Student: The target is UPF0102 protein J6V19_01925, from Rikenellaceae.

Target sequence: MFDVTSIDVGSRGEDIAMEWLREQGYYIVERNWRIGHYEIDIIAQHFDTLHFVEVKTRKLGGWQSPYDSIDSRKIAALRRGALAYRNIHHTPFEIQFDLIAIVIDDHGNYTLEYTERII

Starting nanobody, numbered sequentially: QVQLVESGGGLVQAGGSLRLSCAASGSTFSIYSMGWYRQAPGKQRDFLAVIINDGSTNYADSVKGRFTISRDNAKNTAYLQMNSLKVEDTAVYYCAAKYSGDDGPIYWGQGTQVTVSS

The two are predicted to dock like this:
């Protein structure tokens, strides 16, 4: 199996986010954690807190929308995912939900915005 | 605010063990989460382990099974027991504290050098 697709904006955005989090002192615990219908893009430890990070990636110059919040269905899914994670890993650590928004241009340059506690 | 002083660093041969201590003062120790990080030259400061006030712990995969974090609230001290040391464990080791359940600052010690020779 090989991946000949060099333009996967979402996958590249997740790589950028993970590297950025490492540079900020976060320890990456999981990437693309899934159980059933729940998926968390990145789970990162920062001191005594687990950060469940959603990554949203867009291309510059194509489409831009003033969408600023995660809707109520996504919020409910995130909360249920956290409960499932706690039940599987028996973690006593605080869980926090964050967003990383990335815009990538045609030359591979990007901007990154990190928003903590979106819930 | 809490003040942190590390001790127990030094030179050790690969395969050996060291125990680091972190003495805390100036605040109520039992309300803090305690952690250990390390920084090798030219690298960023890396997470190793954390222990929260109920004694629950988490570890970076690279040290899991070799390092053990613990705390003694009566002595206001956190510990890092390091076994099966490798040359790549050479770094300055930092103790850290954060007020549990709060989005406050992380307080850092001055660091203690650990050097693992082959």
């Amino acid at each position: 199996m090989f991946d000949v697709t060099s333009i996967d904006v979402g996958s590249r955005g997740e790589d950028i986010a993970m590297e950025w989090l490492r540079e900020q002192g976060y320890y990456i615990v999981e990437r693309n954690w899934r159980i059933g219908h729940y998926e968390i893009d990145i789970i990162a430890q920062h001191f005594d807190t687990l950060h469940f990070v959603e990554v949203k990636t867009r291309k510059l110059g194509g489409w831009q929308s003033p969408y600023d919040s995660i809707d109520s269905r996504k919020i409910a899914a995130l909360r249920r995912g956290a409960l499932a994670y706690r039940n599987i890993h028996h973690t006593p650590f605080e869980i926090q939900f964050d967003l990383i928004a990335i815009v990538i241009d045609d030359h591979g340059n990007y901007t990154l915005e990190y928003t903590e506690r979106i819930i | 605010q809490v003040q942190l002083v590390e001790s127990g660093g030094g030179l050790v041969q690969a395969g050996g063990s060291l125990r680091l201590s972190c003495a805390a003062s100036g605040s109520t120790f039992s309300i803090y989460s305690m952690g250990w990080y390390r920084q090798a030259p030219g690298k960023q400061r890396d997470f190793l382990a954390v222990i929260i006030n109920d004694g629950s712990t988490n570890y970076a995969d690279s040290v899991k099974g070799r390092f053990t974090i613990s705390r003694d609230n009566a002595k206001n001290t956190a510990y890092l027991q390091m076994n099966s040391l490798k040359v790549e464990d050479t770094a300055v080791y930092y103790c850290a504290a954060k007020y549990s359940g709060d989005d406050g600052p992380i307080y850092w010690g001055q660091g203690t050098q650990v050097t693992v020779s082959s």

Tutor: All structures and outcomes here are computed, and none is measured.

Student: What does Ser56Ala/Asp103Ser do to the binder?

Tutor: Predicted affinity is higher, so this becomes the working design. In CDR2, Ala56 rests against target Pro92 as serine did, and a methyl group plausibly suits that nonpolar ring. In CDR3, Ser103 gives up aspartate's salt bridge and only grazes target Arg117. The bridge seems dispensable, though neither substitution can be credited separately.

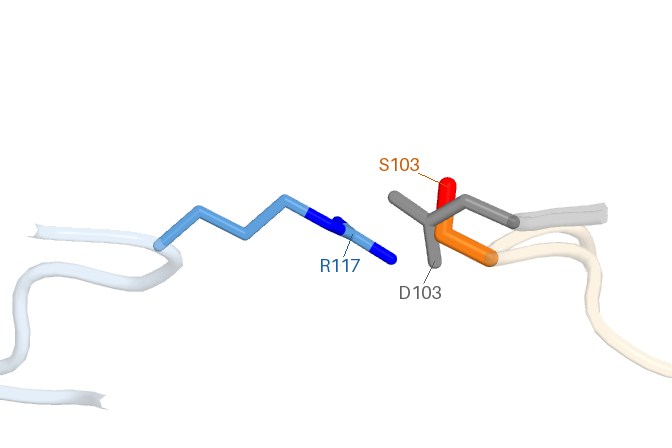
Asp103Ser beside target Arg117, with the old side chain gray, the new one orange and target residues blue. The close-ups each come from a single predicted structure, whose polar contacts are dashed; a bond that most other predictions lack is treated as absent in the text.

Student: How does Ala56Pro/Gly101Asp/Ile106Met fare?

Tutor: It ranks far lower, with no reliable placement on the target. In the working design, Gly101 in CDR3 makes a backbone hydrogen bond to target Asp48, so aspartate here could bring like charges together. Proline may also strain CDR2, and methionine alters Ile106's contact with target Phe47.

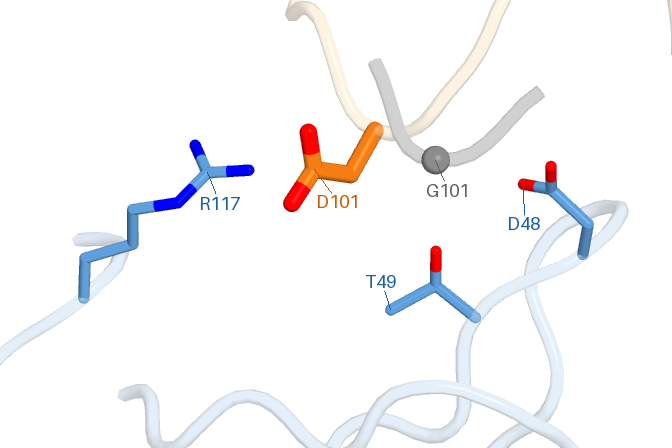
Gly101Asp overlaid on the earlier pose, near target Asp48, Thr49 and Arg117.

Student: And Ile52Val/Lys98Phe/Gly101His?

Tutor: That is expected to reduce affinity sharply, and the binding mode becomes uncertain. Phenylalanine cannot keep the salt bridge from Lys98, in CDR3, to target Asp48. Valine shortens a CDR2 side chain that touched target Phe93. Position 101 may also need glycine's flexibility, which would fit both its replacements.

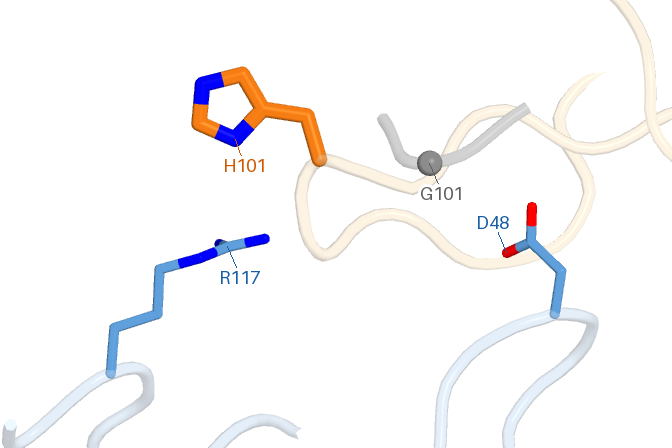
Gly101His superimposed on the earlier pose, with target Asp48 and Arg117.

Student: What about Ser33Gly/Ala96Gln/Tyr99Arg?

Tutor: Predicted affinity is much lower, and no dependable complex emerges. Ser33, in CDR1, lies against target Phe47 and Asp48 and hydrogen-bonds to the latter, using a side chain glycine lacks. Ala96, at the base of CDR3, also meets target Phe47, where glutamine may be too large. Binder Tyr99 only brushed target Asp48.

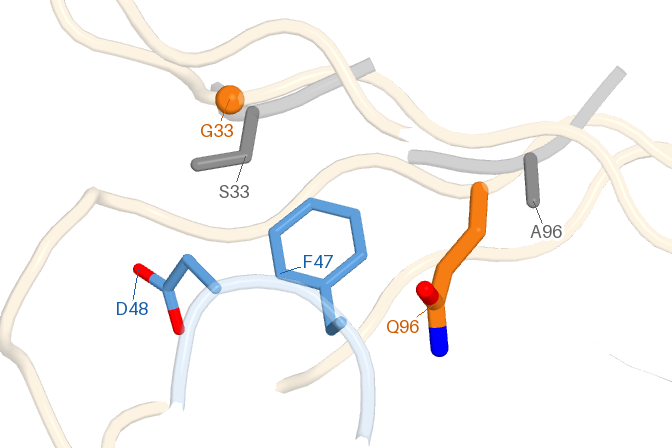
Ser33Gly/Ala96Gln beside target Phe47 and Asp48.

Student: What happens with Met34Glu/Asp54Asn/Asn58Leu?

Tutor: This is predicted to improve binding, and all three substitutions join the working design. Asn58, in CDR2, hydrogen-bonded to target Gln45 and touched Phe93. Leucine loses the bond but lies against target Tyr27, Gln45 and Phe93, a sensible setting for a hydrophobic side chain. Binder Ile52 also gains contact with target Asp48. Glu34 has no consistent contact and Asn54 just skims target Pro92, so leucine is the likeliest contributor, though this step doesn't isolate it.

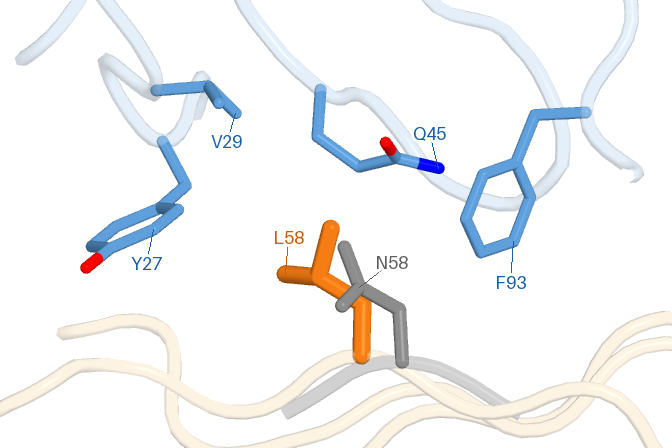
Asn58Leu among target Tyr27, Val29, Gln45 and Phe93.

Student: Where does Ser33Pro/Ala56Ser/Leu58Ile land?

Tutor: Far lower in the ranking, without a trustworthy pose. Proline removes the hydroxyl beside target Phe47 and constrains the CDR1 backbone. Isoleucine branches closer to the backbone than leucine and may fit target Tyr27 and Phe93 less well. Ser56 merely restores the starting residue beside target Pro92, making it a weaker suspect.

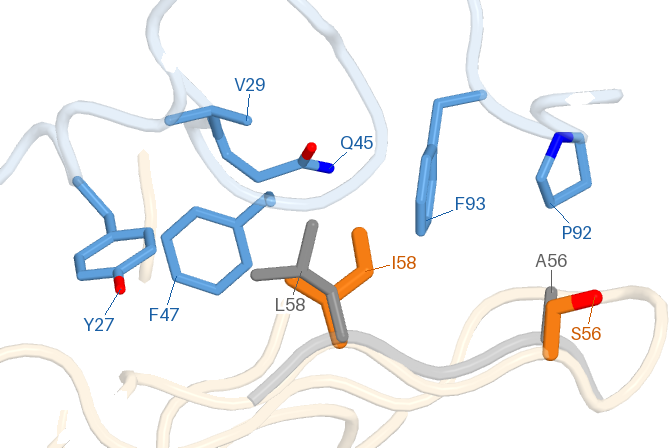
Leu58Ile and Ala56Ser laid over the earlier pose, with target Tyr27, Gln45, Pro92 and Phe93.

Student: What is the outcome of Ala96Phe/Ser103Trp?

Tutor: It is expected to hurt badly, and the binder finds no convincing position. Both substitutions replace small side chains with aromatic ones. Ala96 already touches target Phe47, so an added ring could crowd it. Ser103 hardly reached target Arg117, leaving tryptophan's role unclear.

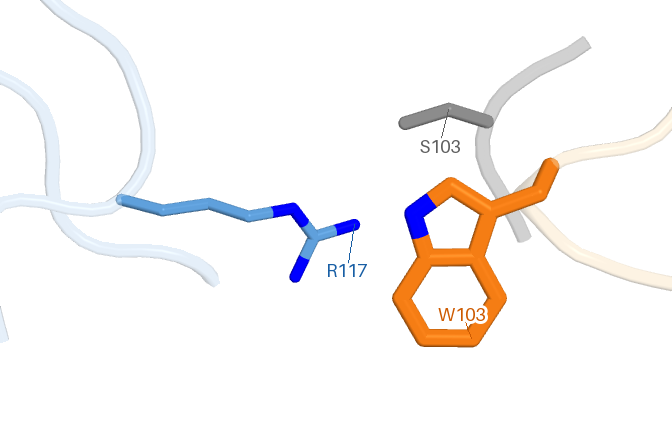
Ser103Trp placed on the earlier pose, near target Arg117.

Student: How about Ile52Asp/Ile106Arg?

Tutor: Predicted affinity falls steeply. Asp52 still touches target Phe93 but loses contact with Asp48, whose charge may repel it. Arg106 no longer holds against target Phe47 as isoleucine did. The binder's own Phe47, in the framework, shifts from target Tyr27 to Gln45. New contacts from binder Lys98 and Pro105 apparently don't compensate for putting charges beside aromatic rings.

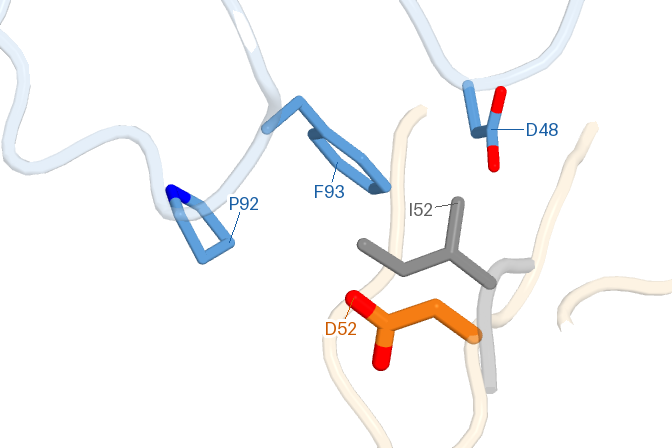
Ile52Asp with target Asp48, Pro92 and Phe93.

Student: And Tyr32Leu/Pro105Lys?

Tutor: This pair is expected to enhance affinity and is carried into the working design. Neither position, in CDR1 and CDR3 respectively, touches the target consistently before or after. Elsewhere, framework Tyr37 gains a hydrogen bond to the backbone of target Phe47, and Lys98 gains packing against target Asp48 while Ile52 loses it. The loops may settle differently, but any effect looks indirect.

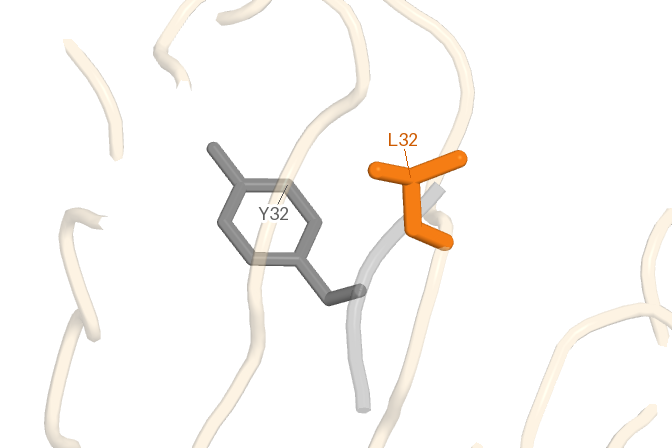
Tyr32Leu, with no target residue near enough to be drawn.

Student: What does Val50His/Lys98Glu do?

Tutor: It is predicted to impair binding severely, leaving the pose unresolved. Val50, in CDR2, nestles among target Phe47, Asp48 and Phe93, where histidine's larger, polar ring may not fit. Glutamate replaces Lys98's salt bridge to target Asp48 with likely repulsion.

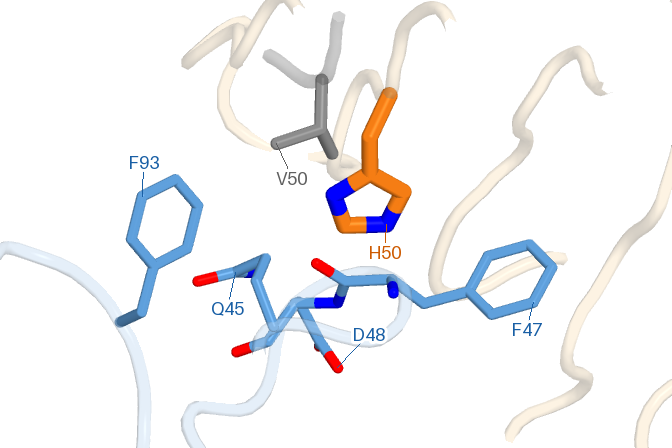
Val50His amid target Gln45, Phe47, Asp48 and Phe93.

Student: How does Ser33Met/Glu34Leu/Ala56Val compare?

Tutor: It ranks far below the working design and cannot be docked with confidence. Methionine adds bulk beside target Phe47 and lacks the hydroxyl that bonded to Asp48. Valine enlarges the side chain facing target Pro92, while binder Glu34 had little contact to lose. Extra hydrophobicity alone seems insufficient here.

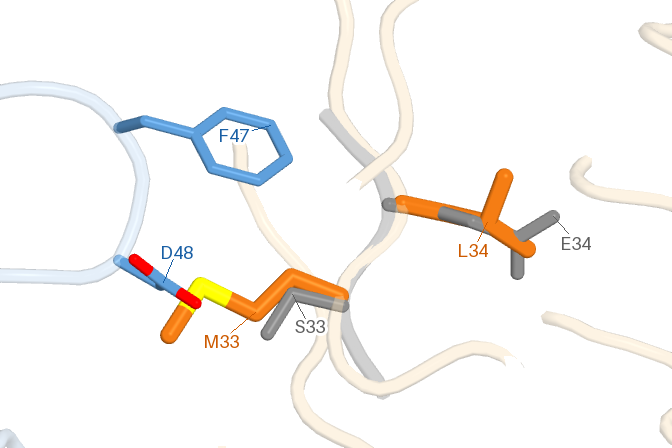
Ser33Met/Glu34Leu overlaid on the earlier pose, beside target Phe47 and Asp48.

Student: What about Gly35Gln/Ala96Ser?

Tutor: Predicted affinity is much lower. In CDR1, Gln35 packs against target Phe47 and hydrogen-bonds to its backbone, where glycine scarcely touched, and Ser96 keeps alanine's contact with that residue. However, binder Tyr37 moves its hydrogen bond from there to target Gly25, and Ser33 and Val50 lose interactions with target Asp48. Framework Gln44 gains a bond to target Glu19. Filling the space near target Phe47 may push the binder into a poorer position.

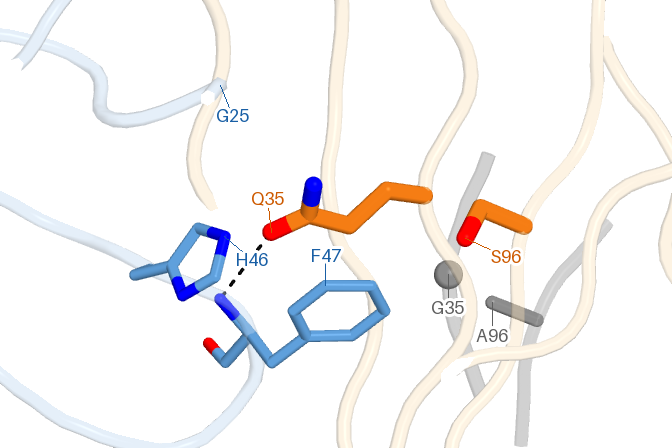
Gly35Gln/Ala96Ser with target Gly25, His46 and Phe47.

Student: And Ser33Asn/Val50Gly/Ala97Pro?

Tutor: That is expected to reduce affinity greatly. Asn33 still touches target Phe47 and Asp48, but without serine's hydrogen bond. Gly50 loses all of valine's steady contacts, probably leaving a cavity. Pro97 remains marginal, like alanine, yet neighboring Ala96 loses target Phe47, and Tyr37 loses its bond to that residue's backbone.

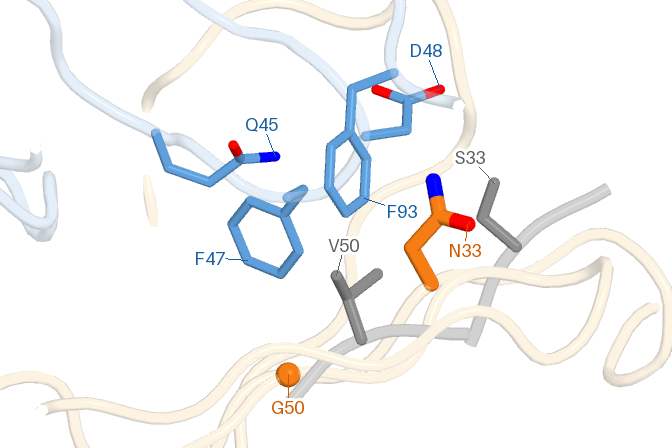
Ser33Asn/Val50Gly near target Gln45, Phe47, Asp48 and Phe93.

Student: What comes of Glu34Tyr/Ile52Ser?

Tutor: Predicted affinity is about the same, and the working design stays. Tyr34, like glutamate, only grazes target Phe47. Ser52 gives up isoleucine's packing against target Pro92 and Phe93, and Ser33 loses its bond to target Asp48. Binder Tyr37 switches its bond to target Gly25, and Gln44 gains one to target Glu19. Similar shifts accompanied a large drop with Gly35Gln/Ala96Ser, so they don't explain the outcomes by themselves.

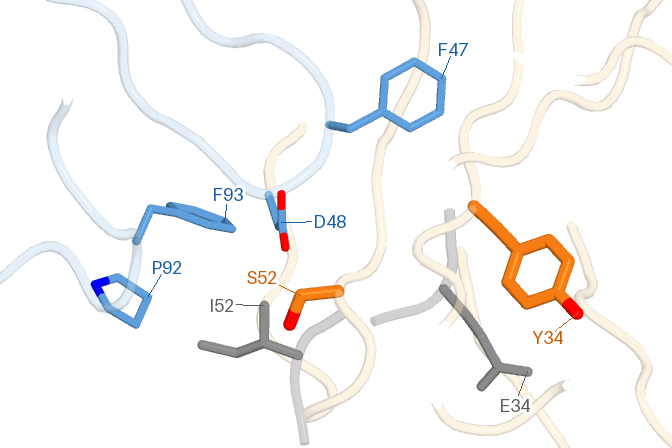
Ile52Ser and Glu34Tyr with target Phe47, Asp48, Pro92 and Phe93.

Student: How does Ser33His/Ile52Tyr do?

Tutor: It is expected to hurt considerably, and no clear binding mode remains. Ser33 sat against target Phe47 and Asp48, and Ile52 against target Pro92 and Phe93. Two rings on these neighboring loops may need more room than the interface offers.

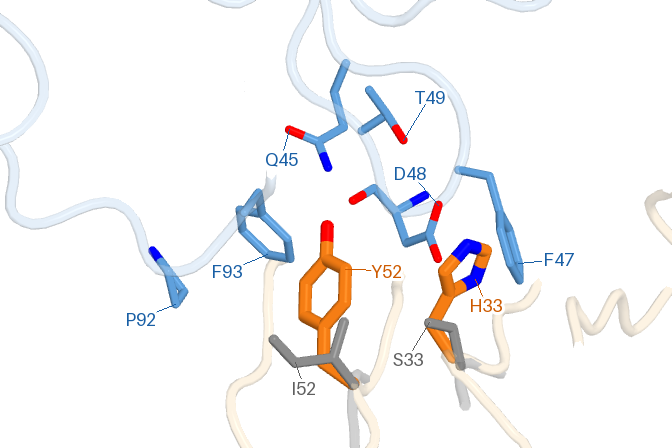
Ile52Tyr and Ser33His superimposed on the earlier pose, with target Phe47, Asp48, Pro92 and Phe93.

Student: What about Ile52His/Tyr59Phe/Ala96Ile?

Tutor: The variant ranks much lower. His52 still meets target Pro92 and Phe93, Ile96 still meets target Phe47, and Phe59 brushes target Tyr27 as tyrosine did. Binder Leu58 trades target Phe93 for Tyr27, and Gln44 picks up target Glu23. Such modest changes hardly explain the drop, although a poorer fit at 52 or 96 is possible.

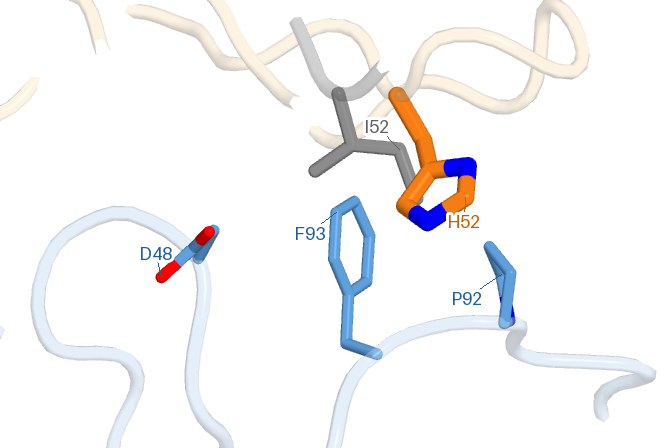
Ile52His beside target Asp48, Pro92 and Phe93.

Student: And Ser33Tyr/Tyr59Val/Ile106Trp?

Tutor: Predicted affinity is far lower, with no credible pose. Binder Ser33 and Ile106 both touch target Phe47, so large aromatics at these positions could obstruct its approach. Tyr59, in CDR2, makes only glancing contact with target Tyr27, so any cost from valine may lie within the binder.

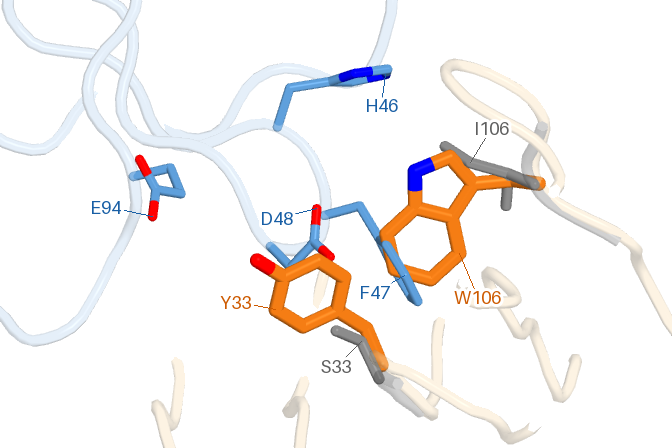
Ser33Tyr/Ile106Trp laid over the earlier pose, with target His46, Phe47, Asp48 and Glu94.

Student: What does Ser33Leu/Tyr59Ile do?

Tutor: It is predicted to impair binding heavily, and the complex is again uncertain. Leucine is bulkier than serine and cannot hydrogen-bond to target Asp48 through its side chain. Binder Tyr59 was peripheral, which points toward position 33, though the two effects cannot be separated.

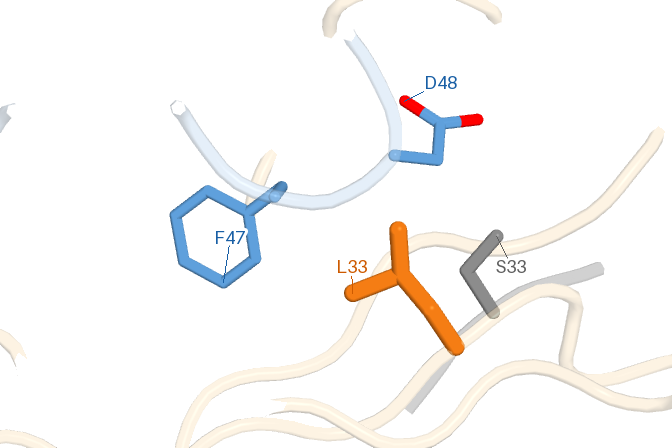
Ser33Leu next to target Phe47 and Asp48.

Student: Which design comes out best overall?

Tutor: The one combining Ser56Ala/Asp103Ser, Met34Glu/Asp54Asn/Asn58Leu and Tyr32Leu/Pro105Lys. It ranks far higher than the start, and its interface is predicted with confidence.

Its sequence is: QVQLVESGGGLVQAGGSLRLSCAASGSTFSILSEGWYRQAPGKQRDFLAVIINNGATLYADSVKGRFTISRDNAKNTAYLQMNSLKVEDTAVYYCAAKYSGDSGKIYWGQGTQVTVSS

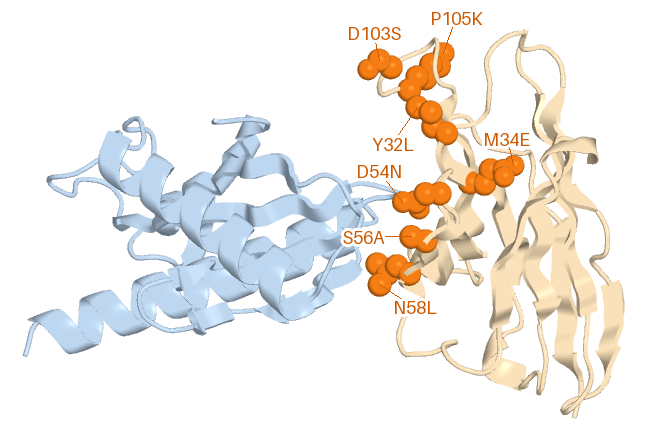
The whole final complex, with the target pale blue, the binder pale orange and side chains that differ from the start as orange spheres.

Student: So what does this target want from a binder?

Tutor: The predictions favor a close fit around the target's Phe47 and Asp48 loop. The binder surrounds that phenylalanine with small Ser33 and Ala96, aliphatic Val50 and Ile106, and Lys98, while Tyr37 hydrogen-bonds to its backbone. Target Asp48 takes a salt bridge from positively charged Lys98 and a hydrogen bond from Ser33. Every variant replacing Ser33, Val50, Ala96, Lys98 or Ile106 ranks far lower, though always with other substitutions present.

Nearby, target Pro92 and Phe93 are covered by modest nonpolar side chains at binder positions 52, 56 and 58, with Leu58 also reaching target Gln45. Position 52 accepts serine in one pairing, so its packing seems less essential. Binder Phe47, Ala60 and the backbone of Asp61 hold target Tyr27, while the salt bridge to target Arg117 appears unnecessary.

The predictions argue against added bulk at binder positions 33, 35 and 96, rings at 52, enlarging or emptying position 50, replacing Gly101, and placing negative charge near target Asp48.